Nanobody replacements against a Lactobacillus M48 family metalloprotease

The target is an M48 family metalloprotease from Lactobacillus, and the chain used here may be just one domain of it.

Target sequence: MRNLGKEELIEYLLNYAFKQSLSYILVKGETYDPALSFKNAHKMVINTNWHTSNELPFIIGHEIGHLMLGDSGIAY

The site includes the target's strand from Ile25 to Lys28, a loop carrying Glu30, Asp33 and Pro34, and a strand from Leu36 to Phe38. A helical turn at Lys39 to Ala41 follows, with Lys43, Val45 and the stretch around Gly73 nearby. The binder is a nanobody of 122 residues.

Starting sequence: DVQLVESGGGSVQAGGSLRLSCAASGRTSSIEVMAWFRQAPGKEREFVVAILLDTGYPSYADSVKGRFTISVDNAKDTVYLQMNSLKPEDTAVYYCAAILYDRESNEYLRYWGLGTQVTVSS

Computed backbone of the complex, before any changes:
């Protein structure tokens, strides 16, 4: 069982987003620029220059959650 | 190679309204997202709202949802922020931002305007 590094986990999450028909923009922003979610467009914007790069996998997962669970978070 | 110029800032009493504009020039056809951020004295810059230029779909910060409305003109080079029911907490410098794809670097880049002051007094 291999360990996922930061880059591998990011790649896994972006591939998962693609499989869920979510699109994304990876932008080199300022160090504190937040990620964004656009629910109706199924799109997220991720700041690749985020001040704590180890947080990026969690930020991506959080935005995927917004896109998948926001308007449809009550689908049982 | 995109320039952003904000306008429409000013002073208003609580409960009032202001409308901000952000005019983009340069490679405006490459812009995919336009946004407003704000920075109050002594605080970090915070997100207010963004809009996807191709669909018109917006994303609002919770603190402004229902009070602020973003829109874009037909040419998609100017965005507006209608700010209603203004509170003293909305006092800040408001910055326009744009995200575009830069073919030279093969990256998405974010550009900033110089900001416009909004002051809301009690």
């Amino acid at each position: 069982m291999r360990n996922l590094g930061k880059e591998e986990l990011i790649e896994y999450l972006l591939n998962y987003a693609f499989k869920q028909s979510l699109s994304y923009i990876l932008v080199k922003g300022e160090t504190y620029d937040p990620a964004l979610s656009f629910k109706n467009a199924h799109k997220m914007v991720i700041n690749t220059n985020w001040h704590t790069s180890n947080e990026l996998p969690f930020i991506i997962g959080h935005e995927i959650g917004h896109l998948m669970l926001g308007d449809s978070g009550i689908a049982y | 190679d995109v320039q952003l110029v904000e306008s429409g800032g000013g002073s208003v009493q609580a409960g009032g309204s202001l409308r901000l504009s952000c005019a983009a020039s340069g490679r405006t056809s490459s812009i995919e997202v336009m946004a407003w951020f704000r920075q109050a004295p002594g605080k970090e810059r915070e997100f207010v709202v963004a809009i996807l230029l191709d669909t018109g779909y917006p994303s609002y910060a919770d603190s402004v949802k229902g009070r602020f409305t973003i829109s874009v003109d037909n040419a998609k080079d100017t965005v507006y922020l209608q700010m209603n029911s203004l509170k003293p907490e909305d006092t800040a410098v408001y910055y326009c931002a744009a995200i575009l794809y830069d073919r030279e670097s093969n990256e998405y880049l974010r550009y900033w305007g110089l900001g416009t002051q909004v002051t809301v007094s009690s």

Numbering runs sequentially along each chain and follows no antibody scheme. All structures and effects on binding are a prediction model's estimates, presumably reasonable but never measured. Every replacement is in the binder, and each mutant is compared with the parent sequence, meaning the best design up to that point.

Mutant 1. Leu52Phe/Ile99Trp is predicted to bind worse. In the parent sequence, Leu52 of CDR2 rests against the target's Phe38 and Lys43, while Ile99 of CDR3 meets the target's Val27. With aromatic rings at both positions, the model cannot place the nanobody reliably. Crowding is a plausible cause, though either replacement could be responsible.

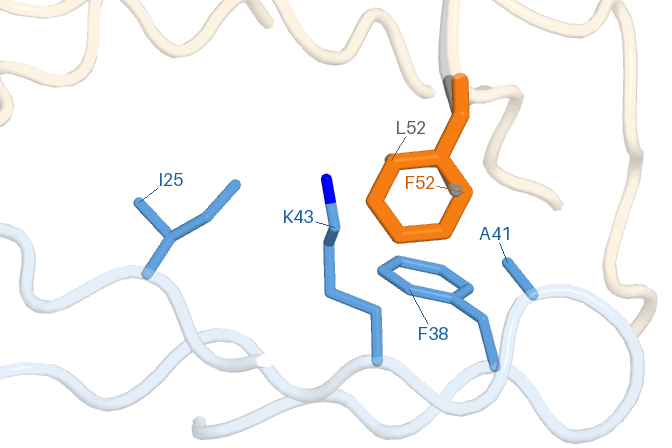
Leu52Phe near the target's Ile25, Phe38, Ala41 and Lys43, with the old side chain in gray, the new one in orange and target residues in blue. Each close-up shows one of several predicted models, with close polar atoms joined by dashes; the text follows the consensus of the predictions, so the two can differ.

Mutant 2. The calculation disfavors Ile99Leu/Leu109Phe/Arg110Ser, all in CDR3. Ile99 lies against the target's Val27, Leu109 grazes that same residue, and Arg110 forms a salt bridge with the target's Asp33. No dependable binding geometry emerges for the mutant. Serine cannot supply the positive charge for that bridge, a likely cost that cannot be separated from the two hydrophobic replacements.

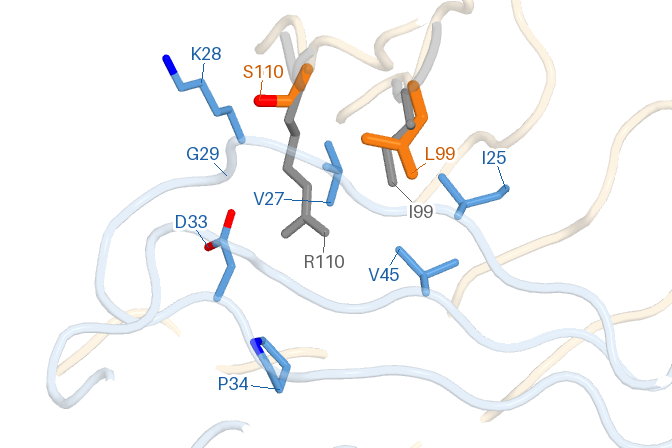
Arg110Ser and Ile99Leu, shown with the target's Val27, Asp33 and Pro34.

Mutant 3. Arg110Lys is predicted to bind far better and becomes the parent sequence. Arginine both packs against the target's Asp33 and pairs with its charge, whereas lysine keeps only the salt bridge. The smaller charged tip may fit more easily beside this loop, but the contacts do not explain so large a gain.

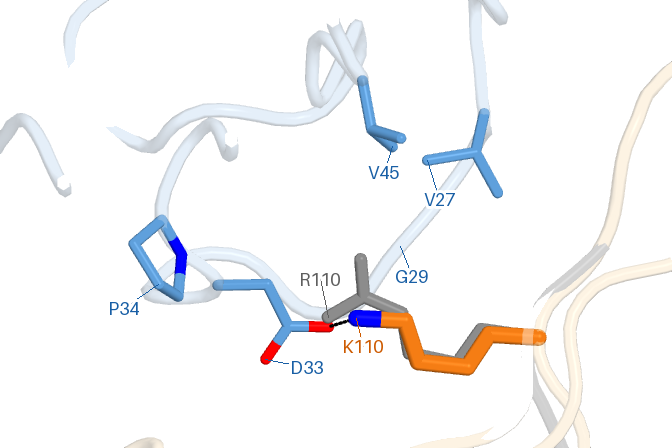
Arg110Lys beside the target's Gly29, Asp33 and Pro34.

Mutant 4. Ser59Asn/Ile99Val/Ser105Thr is favored by the calculation, and all three replacements are carried forward. Ser59 in CDR2 hydrogen-bonds to the backbone of the target's Ser37 and lies against its Phe38. Asparagine keeps both contacts, adds a hydrogen bond to the backbone of the target's Gly73 and reaches its Ile74. In CDR3, Val99 still meets the target's Val27, and position 105 has no lasting contact before or after. The binder's Glu32 and Glu107 also gain packing against the target's Ile25 and Lys28, respectively. An amide linking two target segments is an attractive explanation, although Asn59 is not tested alone.

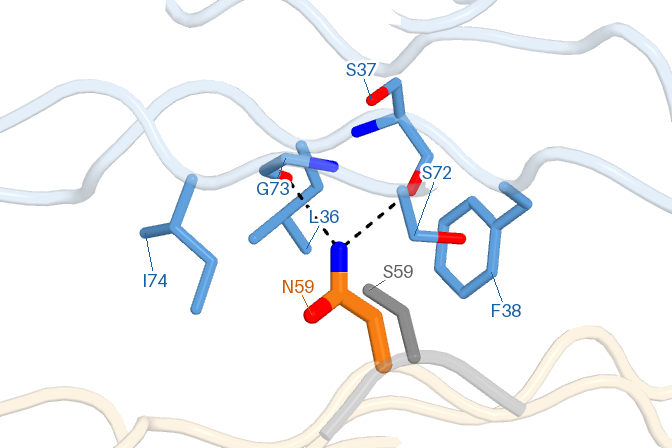
Ser59Asn among the target's Ser37, Phe38, Gly73 and Ile74.

Mutant 5. Predicted binding is much worse for Val33Phe/Ala50Leu/Tyr108Trp. Val33 in CDR1 only brushes the target's Ile25 and Val45, and Ala50 in CDR2 only brushes its Leu36 and Phe38. Tyr108 in CDR3 covers the target's Ile25 and Val27 and makes a backbone-to-backbone hydrogen bond with its Lys28. All three side chains grow, and the predicted placement becomes uncertain, which suggests that light contact need not mean spare room.

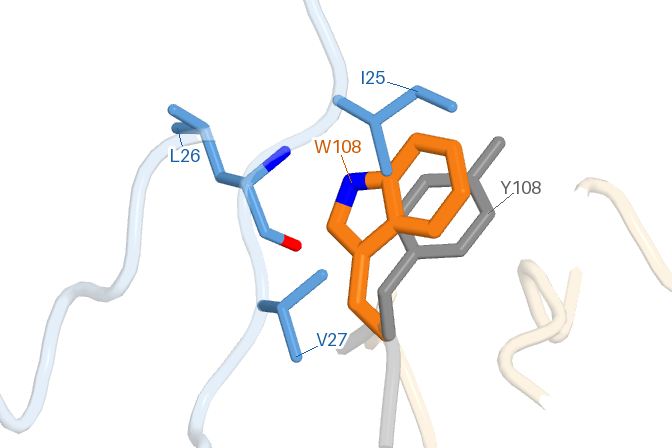
Tyr108Trp next to the target's Ile25, Leu26 and Val27.

Mutant 6. Leu53Ile leaves predicted binding essentially unchanged, and the parent sequence stays. Neither side chain at this CDR2 position keeps in touch with the target, so exchanging one hydrophobic isomer for another presumably matters little.

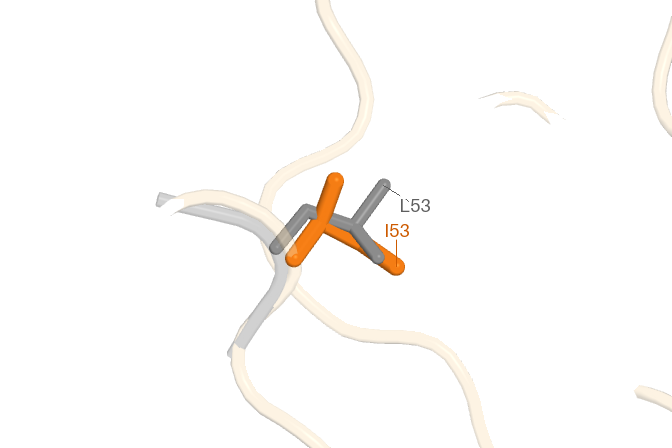
Leu53Ile, with no target residue close enough to be drawn.

Mutant 7. Leu52Gly/Tyr108Arg is strongly disfavored by the calculation. Glycine removes the side chain that meets the target's Phe38 and Lys43. Arginine puts a charge where the tyrosine ring covers the target's Ile25 and Val27. The model finds no convincing arrangement of the complex, perhaps because two hydrophobic patches are disturbed at once.

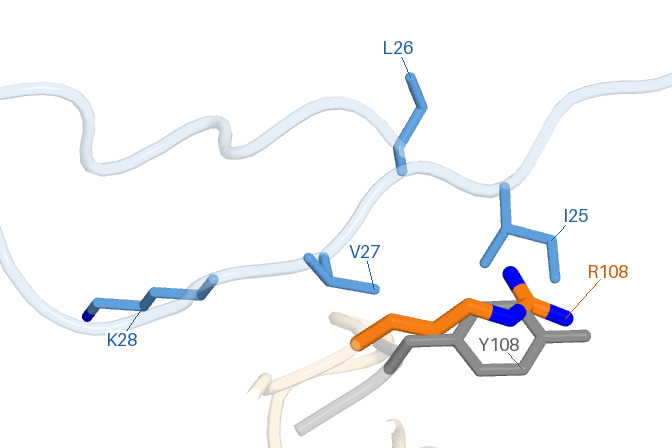
Tyr108Arg along the target's strand from Ile25 to Lys28.

Mutant 8. Tyr57Leu/Pro58Val, in CDR2, is predicted to bind worse. Like tyrosine, Leu57 lies against the target's Asn40 and Ala41, and Val58 skims its Phe38 as proline does. The losses appear elsewhere: the binder's Glu32 leaves the target's Ile25, and the binder's Glu107 leaves the target's Lys28. The nanobody may sit a little differently, but the local contacts do not show why.

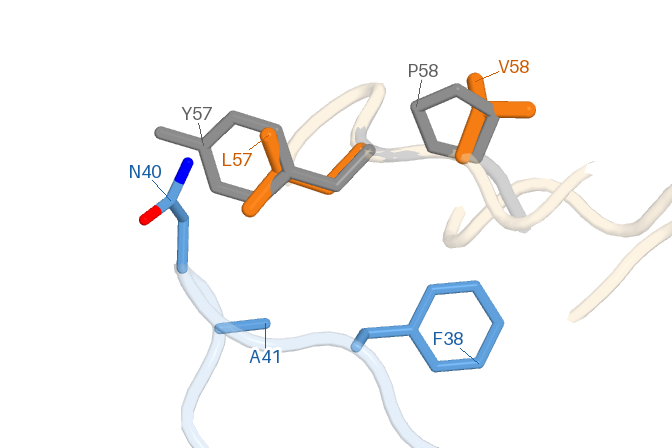
Tyr57Leu and Pro58Val near the target's Phe38, Asn40 and Ala41.

Mutant 9. Tyr57Thr/Tyr108Gln is also disfavored by the calculation. Thr57 keeps the target's Ala41 and trades its Asn40 for Phe38. Gln108 retains the backbone hydrogen bond to the target's Lys28 and the contacts with its Ile25 and Val27, adding Leu26. The binder's Asp54 gains a salt bridge to the target's Lys43, while the binder's Glu107 loses contact with Lys28. A polar amide may cover the hydrophobic strand less well than a ring does, although the replacement at 57 could also contribute.

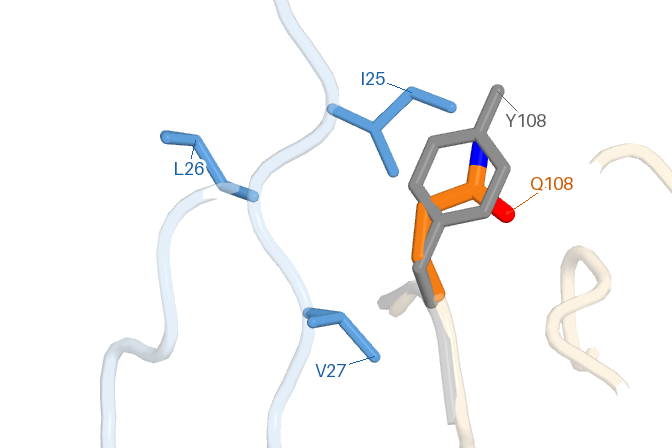
Tyr108Gln against the target's Ile25, Leu26 and Val27.

Mutant 10. On its own, Leu52Tyr is predicted to bind far worse. Tyrosine keeps leucine's contacts with the target's Phe38 and Lys43 and adds a hydrogen bond to Lys43. Its neighbors shift: the binder's Thr55 reaches the target's Ala41, and the binder's Tyr57 leaves Ala41 and picks up the target's Phe38 and Lys39. The ring probably forces a less favorable fit on CDR2, which the extra hydrogen bond does not repay.

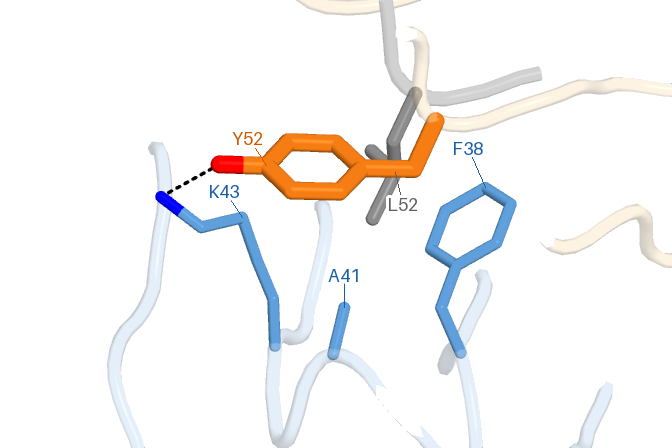
Leu52Tyr with the target's Phe38, Ala41 and Lys43.

Mutant 11. The calculation strongly disfavors Asp54Tyr/Tyr57Asn/Pro58Ile, all in CDR2. Asp54 has a marginal contact with the target's Lys43, and tyrosine there has no stable partner. Asn57 still meets the target's Asn40 and Ala41, and Ile58 still skims its Phe38. Farther away, the binder's Glu32 and framework residues Phe37 and Phe47 lose the target's Ile25, Asp33 and Ile74, respectively. Such scattered losses suggest that the whole interface shifts, with no single replacement clearly to blame.

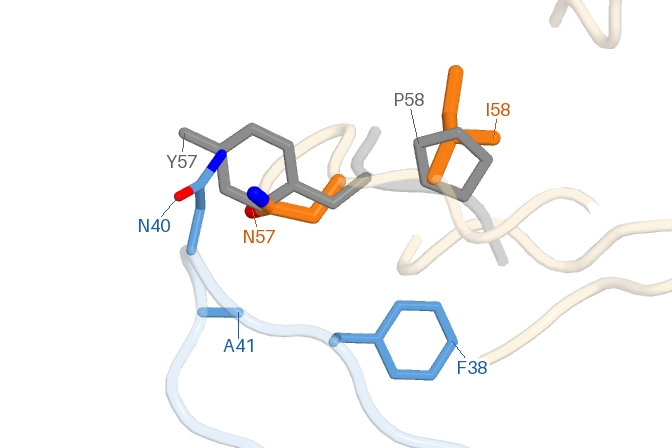
Tyr57Asn and Pro58Ile beside the target's Phe38, Asn40 and Ala41.

Mutant 12. Asp54Ser/Leu109Tyr/Lys110Arg is predicted to bind much worse. In the parent sequence, Asp54 lies at the edge of the target's Lys43, Leu109 rests against its Lys28, and Lys110 pairs with its Asp33. The mutant cannot be positioned with confidence. Restoring arginine undoes the favored replacement of mutant 3 and probably contributes, but the lost charge at 54 and added bulk at 109 may matter too.

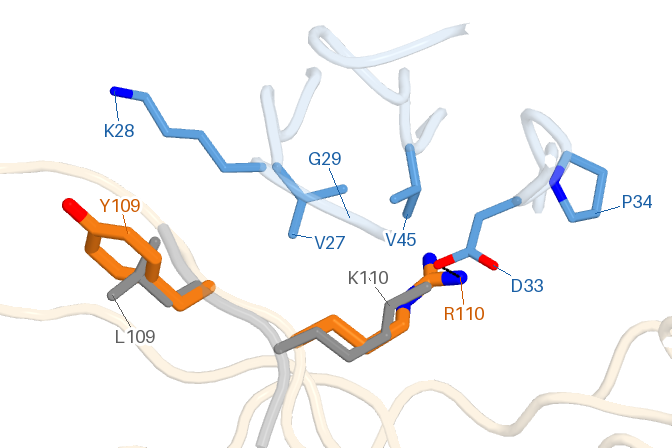
Lys110Arg and Leu109Tyr near the target's Val27, Lys28 and Asp33.

Mutant 13. Predicted binding is worse with Tyr57Ser/Asn59Ser/Lys110Tyr. Ser57 gives up packing on the target's Asn40 and Ala41 for faint contacts along Phe38 to Ala41. Ser59 keeps the target's Ser37 and Phe38 but loses Gly73 and Ile74. Tyr110 lies against the target's Val27 and Gly29, with no salt bridge to Asp33. The binder's Glu107 gains a salt bridge to the target's Lys28, while framework residues Phe37 and Trp112 lose the target's Asp33 and Glu30. The missing polar links at 59 and 110 are plausible causes.

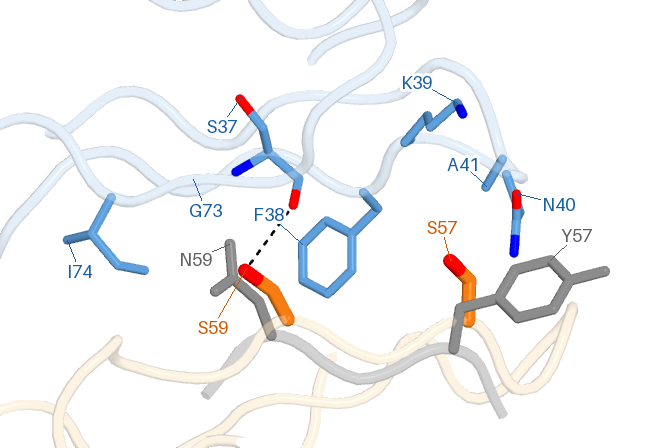
Asn59Ser and Tyr57Ser with the target's Ser37, Phe38, Ala41, Gly73 and Ile74.

Mutant 14. Tyr57Ser/Pro58Trp is predicted to bind better and becomes the parent sequence. Position 57 moves from the target's Asn40 and Ala41 onto its Phe38. Trp58 keeps proline's glancing contact with Phe38 and adds an equally light one with the target's Ser72. These small changes do not clearly explain the gain, and neither replacement is isolated. The result does show that Ser57, also present in mutant 13, can be accommodated in a design that keeps Asn59 and Lys110.

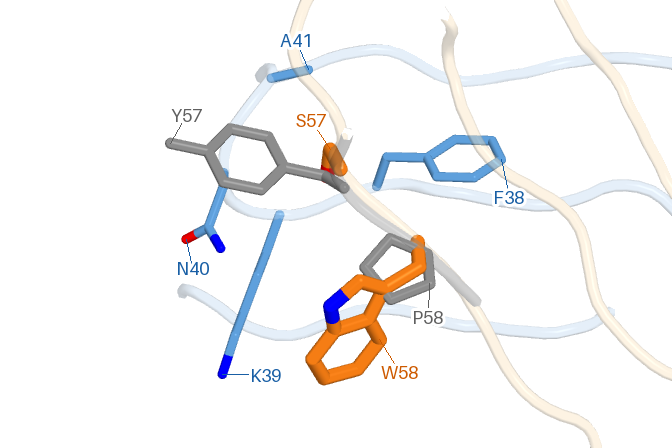
Tyr57Ser and Pro58Trp near the target's Phe38, Lys39, Asn40 and Ala41.

Mutant 15. Ser57Trp/Asn59Ile/Val99Phe is heavily disfavored by the calculation. Trp57 leaves the target's Phe38 for its Asn40 and Ala41. Ile59 touches the target's Leu36, Phe38, Ser72 and Ile74 but loses the hydrogen bonds to Ser37 and Gly73. Phe99 keeps the target's Val27 and adds Val45. Elsewhere, the binder's Glu32 pairs with the target's Lys43, the binder's Lys110 packs against the target's Glu30 and Asp33, and framework Phe37 loses the target's Pro34. The added packing apparently cannot offset the lost hydrogen bonds or possible crowding.

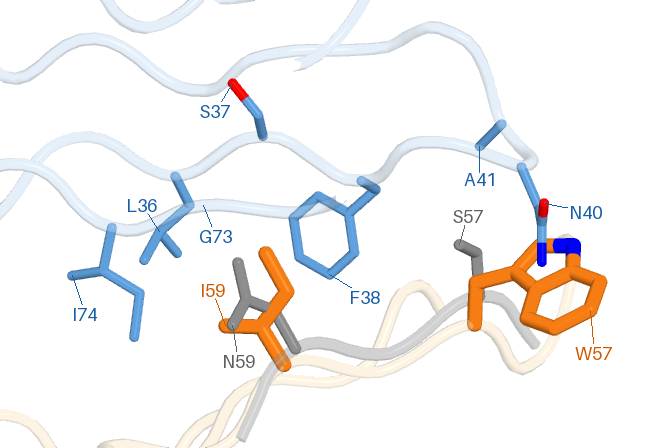
Asn59Ile and Ser57Trp among the target's Ser37, Phe38, Asn40, Gly73 and Ile74.

Mutant 16. Val33Thr/Leu52Ala/Val99Leu is predicted to bind far worse. Threonine brings a hydroxyl to where valine brushes the target's Ile25 and Val45. Alanine shortens the side chain that meets the target's Phe38 and Lys43, and leucine changes the shape presented to its Val27. The model settles on no reliable complex. Lost packing at 52 would fit the other results there, though all three replacements remain suspects.

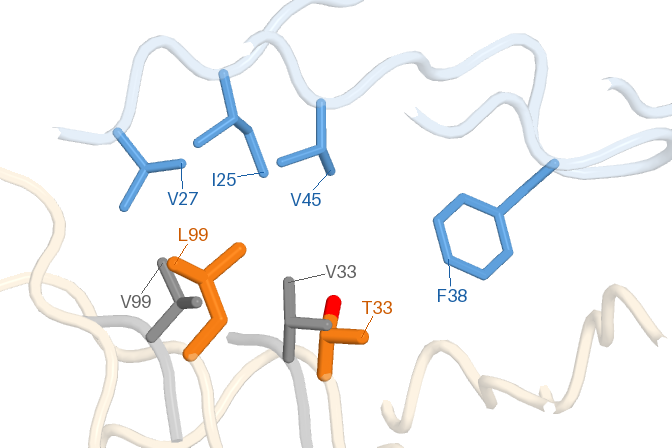
Val99Leu and Val33Thr with the target's Ile25, Val27, Phe38 and Val45.

The best design overall is mutant 14, which differs from the start by Tyr57Ser/Pro58Trp/Ser59Asn/Ile99Val/Ser105Thr/Arg110Lys. It is predicted to bind far better than the starting nanobody, and its interface is modelled with confidence.

Final sequence: DVQLVESGGGSVQAGGSLRLSCAASGRTSSIEVMAWFRQAPGKEREFVVAILLDTGSWNYADSVKGRFTISVDNAKDTVYLQMNSLKPEDTAVYYCAAVLYDRETNEYLKYWGLGTQVTVSS

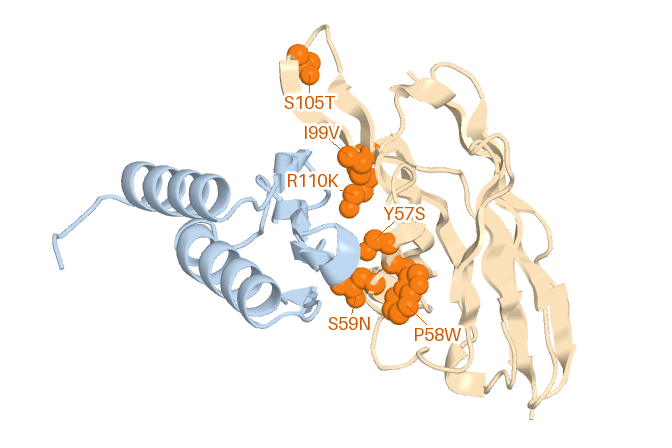
The whole final complex, with the target in pale blue, the binder in pale orange and the side chains that differ from the start as orange spheres.

Against this target, the predictions favor close-fitting hydrophobic contacts supported by a few polar links. The clearest preferences are lysine over arginine at binder position 110, facing the target's Asp33, and leucine over tyrosine at 52, facing its Phe38 and Lys43. Combined replacements also support Asn59 for the backbone of the target's Ser37 and Gly73, Tyr108 along its Ile25 to Lys28 strand, and a beta-branched residue such as Val99 against its Val27. Ser57 and Trp58 are favored as a pair. The binder's Ala50 rests on the target's Phe38, and the unvaried framework residues Phe37, Glu44, Phe47 and Trp112 cover the loop from Glu30 to Pro34, along with Leu36 and Ile74.

The calculation disfavors every mutant that changes Leu52 or Tyr108, removes the charge at 110, gives up Asn59, adds bulk at 33 and 50, or puts an aromatic ring at 99. Most of that evidence comes from several replacements made together, so it points to changes to avoid without assigning each a cost. Extra contacts alone are a poor guide, since several mutants gain hydrogen bonds, salt bridges or packing and are still predicted to bind worse.